Client: The target is a Zf-RVT domain-containing protein from Cephalotus follicularis, possibly a single domain of it: MSLGIVDSATCAFNCGDNENVAHLFFACPYSSYVWKKVLGFCNIFRSLLPWLDEIQWMVDHSRGKTLSQNLRKLAFGVTTYHIWMERNRRCFRNTYLPPEEIISRIQGEVAAKLSIIARDRSYGEREHSLCINWGINTC

The starting design is an 80-residue minibinder: DREEREARRLLRLARELFGDDWGRVARIYARYAPRRSRPFESPYSRAVRLVAFAGYAIFFVRSDRDAERFFARFDDDDDD

A model of the two together, with the target as the first chain:
Amino acid sequence: MSLGIVDSATCAFNCGDNENVAHLFFACPYSSYVWKKVLGFCNIFRSLLPWLDEIQWMVDHSRGKTLSQNLRKLAFGVTTYHIWMERNRRCFRNTYLPPEEIISRIQGEVAAKLSIIARDRSYGEREHSLCINWGINTC
Amino acid sequence: DREEREARRLLRLARELFGDDWGRVARIYARYAPRRSRPFESPYSRAVRLVAFAGYAIFFVRSDRDAERFFARFDDDDDD
Repeated sequence: MSLGIVDSATCAFNCGDNENVAHLFFACPYSSYVWKKVLGFCNIFRSLLPWLDEIQWMVDHSRGKTLSQNLRKLAFGVTTYHIWMERNRRCFRNTYLPPEEIISRIQGEVAAKLSIIARDRSYGEREHSLCINWGINTC
Repeated sequence: DREEREARRLLRLARELFGDDWGRVARIYARYAPRRSRPFESPYSRAVRLVAFAGYAIFFVRSDRDAERFFARFDDDDDD
């Protein structure tokens, strides 16, 4: 069997479940591990929600332009992108990255953009804690 | 249809979350995304692909060249 064939019913992360959007974001053990780590970097410590409720939570808490709100939007966007890309790599290119590599890529991209967003602004202790979590020394 | 309702809810939430940038990235997606969708792809799955693109593109896709490069990475099969 060709290793590049897309299986529309089977989870690309081989977790034993079928793929659908709610599984991909973020019920699958692979994606839930990644997203929970990212939320931790944002100082968010709660149980994961079904996909549409995760987005609703983001709408309710992150529509504004504060550092933490921009960080949450950035982290959400970069995370969903990287999970989607890893799913595609497994489905079409038959290459596999462990979740720690995906987290490392998310950390690097978020940190780079966050350092630009944070530049030229004065921040309190909560913002400094977030910058520390992401490895940024300039907050 | 339930999937259509969920797709509409997803797109509404994404528009609320990303605000003024949503229109820009949605237009980029419409212009540069692969010309054909996958056979039998649901409206919800299509909306998810748009939202995954938008979440990244808001921060990282500023030009037509960026969009072309980005969509080459999204389209991993033999599409034209």

Where do they meet?

Consultant: The binder's first helix lies against the target's Trp51, Leu52, Ile55, Met58 and Val59. Its third helix reaches target residues Val21, Phe25, Leu74, Val78, Tyr81 and Trp84, and its acidic tail extends toward the target's Phe92. Every structure and binding outcome here is a prediction from computer models, not a measurement. Each candidate is compared with the template, the best binder so far.

Client: What does L17S+A72Y do to the binder?

Consultant: It scores far below the template. Binder Leu17, in the first helix, normally nestles against the target's Met58, Val59, Lys73 and Phe76, while Ala72, in the fourth, has no regular partner. The candidate cannot be placed reliably on the target. Losing leucine's hydrophobic bulk is a plausible cause, but the pair does not separate the mutations.

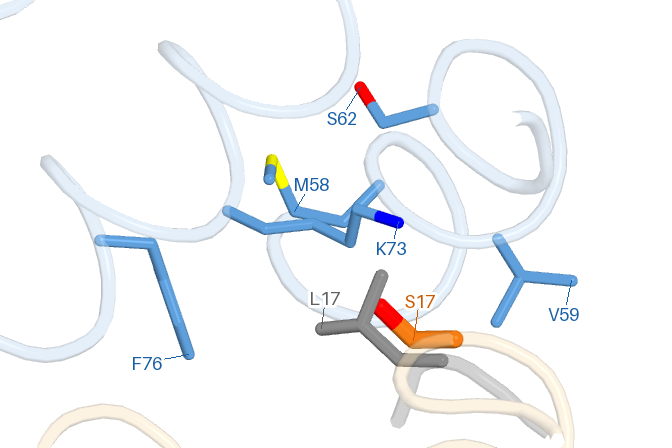
L17S beside target Met58, Val59, Lys73 and Phe76, with the old side chain gray, the new one orange and target residues blue. Only one of the repeated predictions is pictured each time, with dashes for its possible hydrogen bonds; the text counts only contacts that most of the models share.

Client: And L17M?

Consultant: This scores about level, so the template stays. Methionine keeps the target's Met58, Lys73 and Phe76 but lets go of Val59, and binder Glu6 leaves target Leu52. A flexible hydrophobic side chain of similar size seems an adequate substitute.

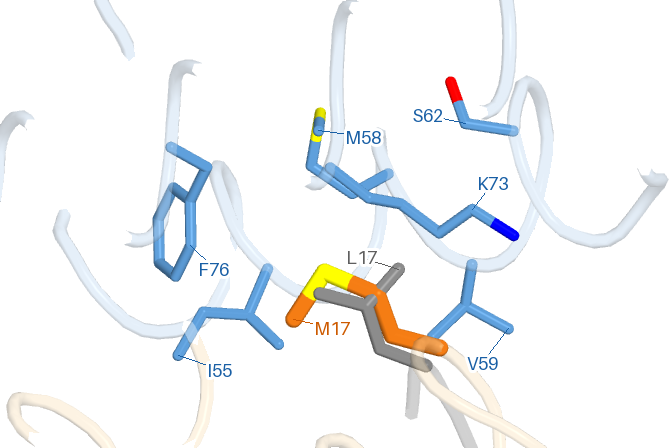
L17M among target Ile55, Met58, Val59, Lys73 and Phe76.

Client: How about L17N?

Consultant: Asparagine scores far below the template. Leucine's packing gives way to a complex with no dependable arrangement. Since this mutation comes alone and the size is similar, the likely problem is a polar amide facing a largely greasy patch.

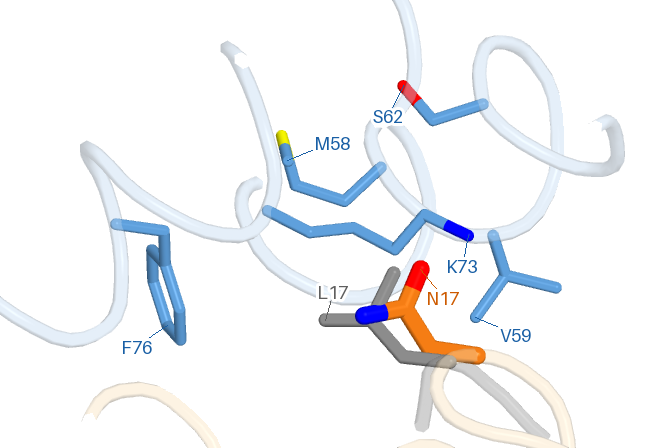
L17N near target Met58, Val59, Lys73 and Phe76.

Client: What happens with Y56F?

Consultant: It roughly ties, and is not kept. Binder Tyr56, in the third helix, lies against the target's Val78, Tyr81 and Glu109 and hydrogen-bonds to Glu109. Phenylalanine loses that bond and Val78 but still touches the other two. Elsewhere, binder Glu6 and Phe74 part from target Leu52 and Trp84, respectively. The hydroxyl appears dispensable.

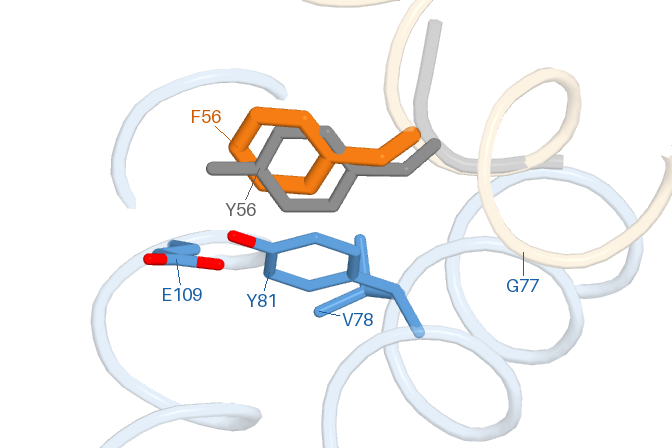
Y56F with target Val78, Tyr81 and Glu109.

Client: And D76V, in the tail?

Consultant: There is no real change from the template. Binder Asp76 rests against target Phe92, whereas valine touches target Asn88 instead. Trading one peripheral contact for another seems to gain nothing.

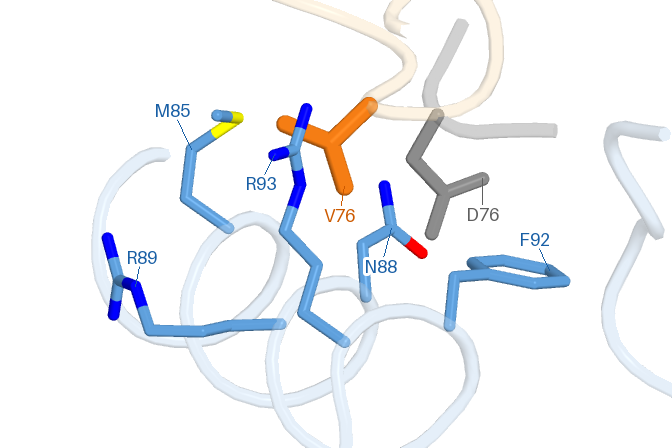
D76V near target Met85, Asn88, Phe92 and Arg93.

Client: What about R49K+G55N?

Consultant: The pair scores below the template. Both sit in the binder's third helix. Lysine retains arginine's contact with target Trp84, and asparagine presses on target Gly77, which the glycine only grazes. Meanwhile binder Phe70 loses target Tyr81, and binder Phe74 loses Trp84. A larger residue at 55 may push the helices apart, though neither mutation is tested alone.

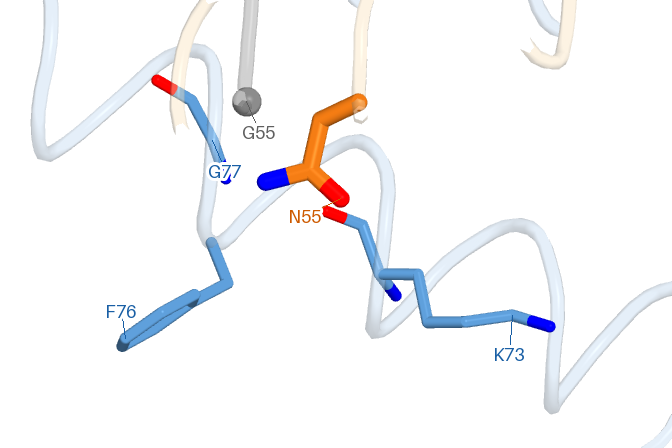
G55N facing target Lys73, Phe76 and Gly77.

Client: How does V48F+D78F fare?

Consultant: It scores above the template and replaces it. Binder Val48, in the third helix, touches the target's Val21 and Phe25. Phenylalanine keeps both and extends to Trp51, Thr80 and Trp84. In the tail, Asp78 has no steady partner, but Phe78 settles against target Asn88 and Phe92. Binder Glu6 loses target Leu52. Both rings plausibly bury more hydrophobic surface, so the credit belongs to the pair.

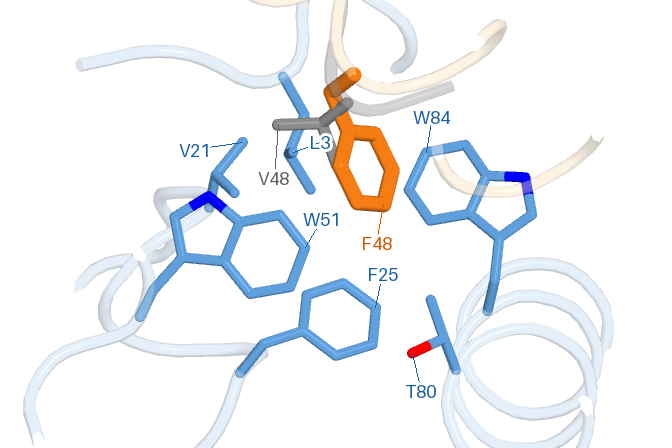
V48F amid target Val21, Phe25, Trp51, Thr80 and Trp84.

Client: What does D80Q do on that background?

Consultant: This candidate comes out above the template and takes over. The binder's terminal aspartate makes no lasting contact, while glutamine lies against target Asn88 and Phe92. Binder Asp77 gains a backbone hydrogen bond to Asn88, although binder Phe48 loses target Thr80. Removing a charge may help the acidic tail settle.

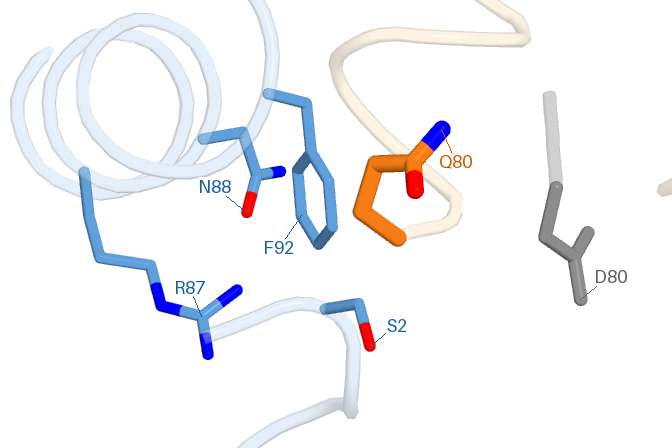
D80Q near target Arg87, Asn88 and Phe92, with the old binder superimposed on the new pose.

Client: And P39R+R49E?

Consultant: Together they score far below the template. Binder position 39, in a loop, stays clear of the target with either residue. Arg49 by now only brushes the target's Gly4, Ile5 and Trp84, and glutamate packs against Trp84. Binder Leu13 loses target Gln56, and binder Asp77 loses its backbone bond to target Asn88. These shifts hardly explain so large a drop. Reversing a charge or freeing the loop from proline could each contribute.

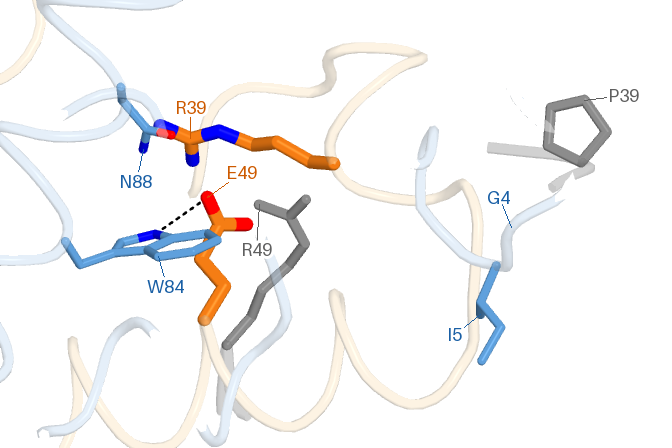
R49E+P39R, with target Gly4, Ile5, Trp84 and Asn88.

Client: What about E6N?

Consultant: It scores about even, leaving the template in place. Binder Glu6, early in the first helix, currently has no consistent partner, and asparagine picks up target Leu52. That edge contact apparently counts for little.

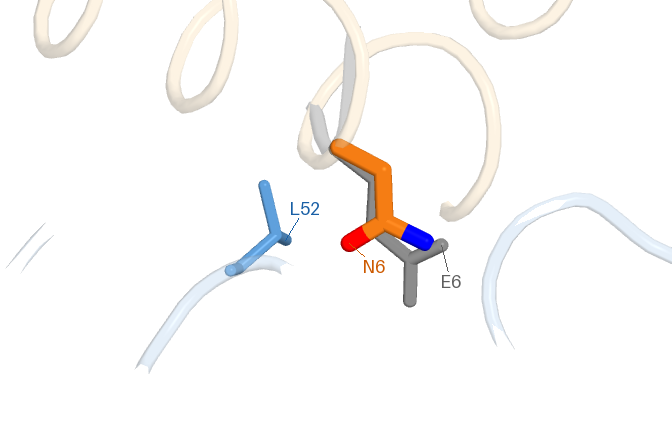
E6N beside target Leu52.

Client: And F74H?

Consultant: Histidine scores above the template, so it joins Phe48, Phe78 and Gln80 in the new one. In this template, binder Phe74, at the start of the tail, touches only target Met85. Histidine preserves that contact, and both packs against and hydrogen-bonds to target Tyr81. A ring with polar nitrogens probably suits this spot because it can engage a tyrosine in both ways.

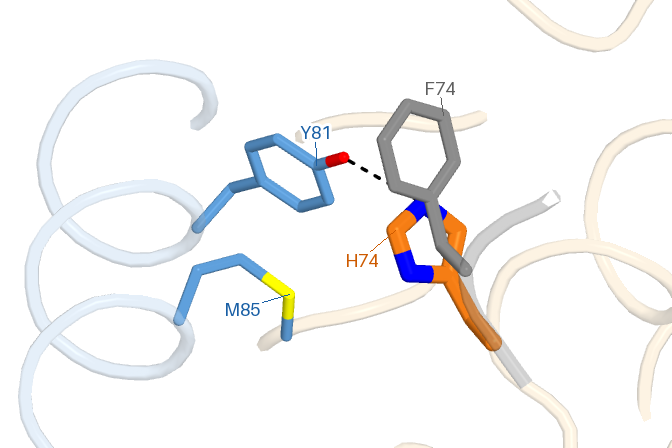
F74H with target Tyr81 and Met85.

Client: How does D77H do?

Consultant: That one scores below the template. Binder Asp77 now touches target Met85, hydrogen-bonds to Asn88, bonds through the backbone to Trp84 and forms a salt bridge with Arg93. Histidine keeps the backbone bond, adds another to Trp84 and packs against Trp84, Met85 and Asn88. However, the Asn88 hydrogen bond and the salt bridge disappear, which suggests the carboxylate is worth more than extra packing.

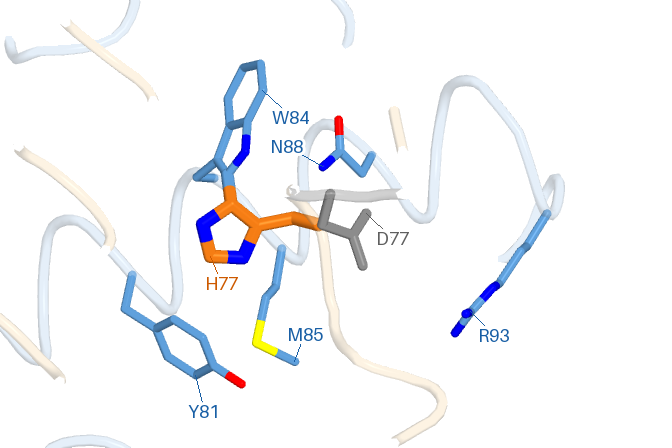
D77H among target Trp84, Met85, Asn88 and Arg93.

Client: What does Y56F do in the present template?

Consultant: Again it scores about the same and is set aside. Binder Tyr56 here touches target Val78 and Tyr81, with no bond to Glu109, and phenylalanine retains only Tyr81. Both backgrounds point to the ring as the useful part.

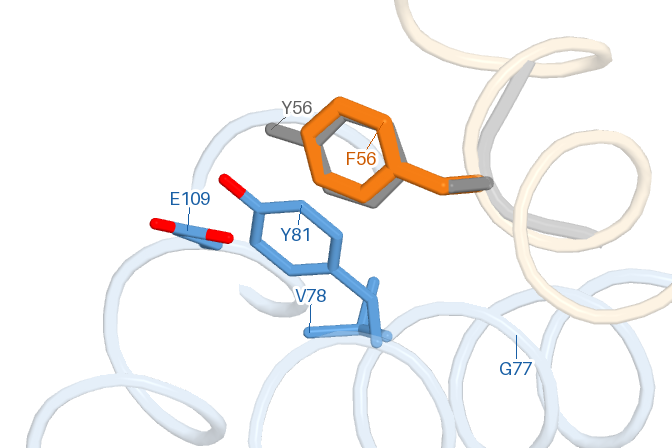
Y56F alongside target Val78, Tyr81 and Glu109.

Client: And L13W?

Consultant: Tryptophan scores below the template. Binder Leu13, in the first helix, fits against the target's Leu52, Ile55 and Gln56. Tryptophan keeps these, reaches Val59 and hydrogen-bonds to Gln56, while binder Leu17 gains target Ser62. But binder Arg9 and Leu10 both lose target Leu52, and Arg9 loses its salt bridge with target Asp53. The big ring may lever that end of the helix away.

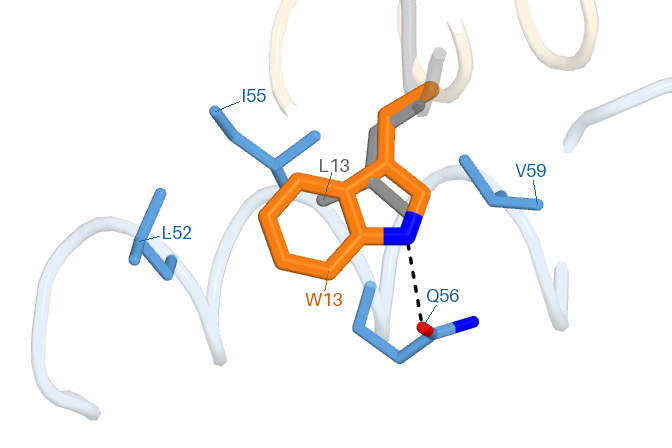
L13W against target Leu52, Ile55, Gln56 and Val59.

Client: How about D21S?

Consultant: The result is essentially unchanged, and the template stands. Binder Asp21, in the second helix, forms a salt bridge with target Lys65. Serine finds no stable partner, while binder Leu17 gains target Phe76. That salt bridge seems expendable, perhaps because water competes for it.

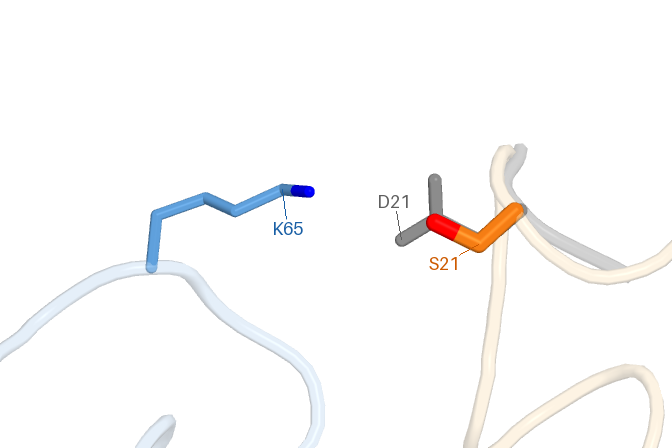
D21S near target Lys65.

Client: And L17W?

Consultant: It falls far below the template. Binder Leu17 currently touches the target's Met58, Val59 and Lys73. Tryptophan adds Arg72, Phe76 and a backbone hydrogen bond to Lys73, and binder Phe18 and Phe59 gain target Lys73 and Asn70, respectively. Yet binder Leu13 loses target Leu52 and Ile55, and binder Asp77 loses target Met85. The ring is probably too large to fit without displacing its neighbors.

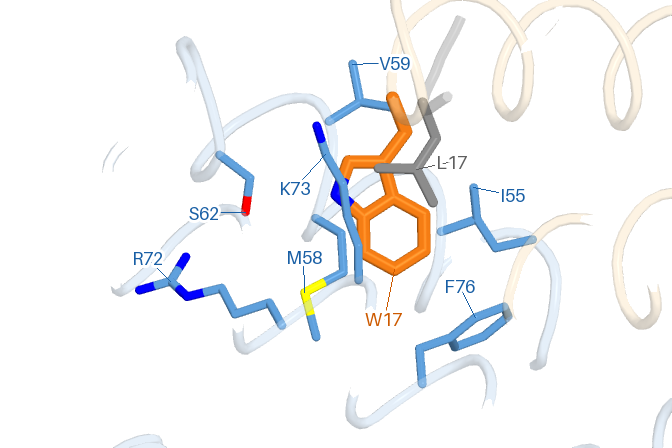
L17W among target Met58, Val59, Arg72, Lys73 and Phe76.

Client: Which design is best overall?

Consultant: The one carrying V48F+F74H+D78F+D80Q: DREEREARRLLRLARELFGDDWGRVARIYARYAPRRSRPFESPYSRAFRLVAFAGYAIFFVRSDRDAERFFARHDDDFDQ

It scores far above the starting design, and its interface is predicted with confidence. The tail has shifted along the way: binder Phe78 now lies against target Tyr81 and Trp84, and Gln80 has no steady contact, so their earlier contacts are uncertain explanations for the gains.

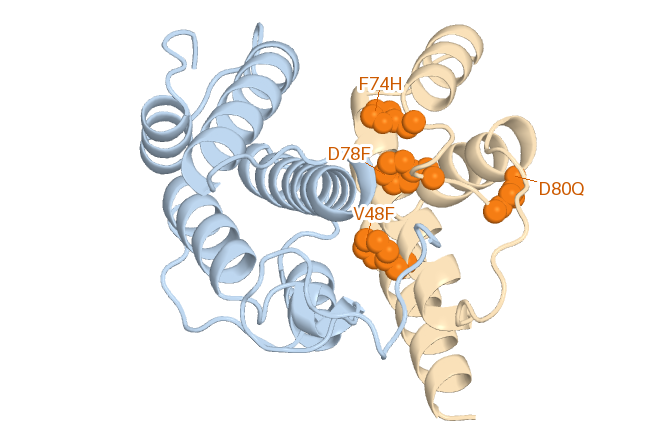
The whole final complex, with the target pale blue, the binder pale orange and side chains that differ from the start as orange spheres.

Client: So what does this target want from a binder?

Consultant: The predictions favor medium-sized hydrophobic side chains along the binder's first helix: leucine at 13 against target Leu52 and Ile55, and leucine or methionine at 17 against target Met58 and Lys73. On the third helix they favor aromatic rings. Binder Phe48, which arrives together with Phe78, fills the space between target Val21, Phe25, Trp51 and Trp84, and either tyrosine or phenylalanine at 56 meets target Tyr81. Binder Phe59 and Phe60 cover target Leu74 and Lys113, though neither is varied.

In the tail, they favor histidine at 74 for target Tyr81, aspartate at 77 for target Asn88 and Arg93, and glutamine over aspartate at 80. The swaps at binder positions 6, 21 and 76 matter little.

They argue against a small polar residue at 17, tryptophan at 13 or 17, and giving up the charge at 77. R49K+G55N and P39R+R49E are also disfavored as pairs. Added contacts are not expected to help when they cost the neighboring residues theirs.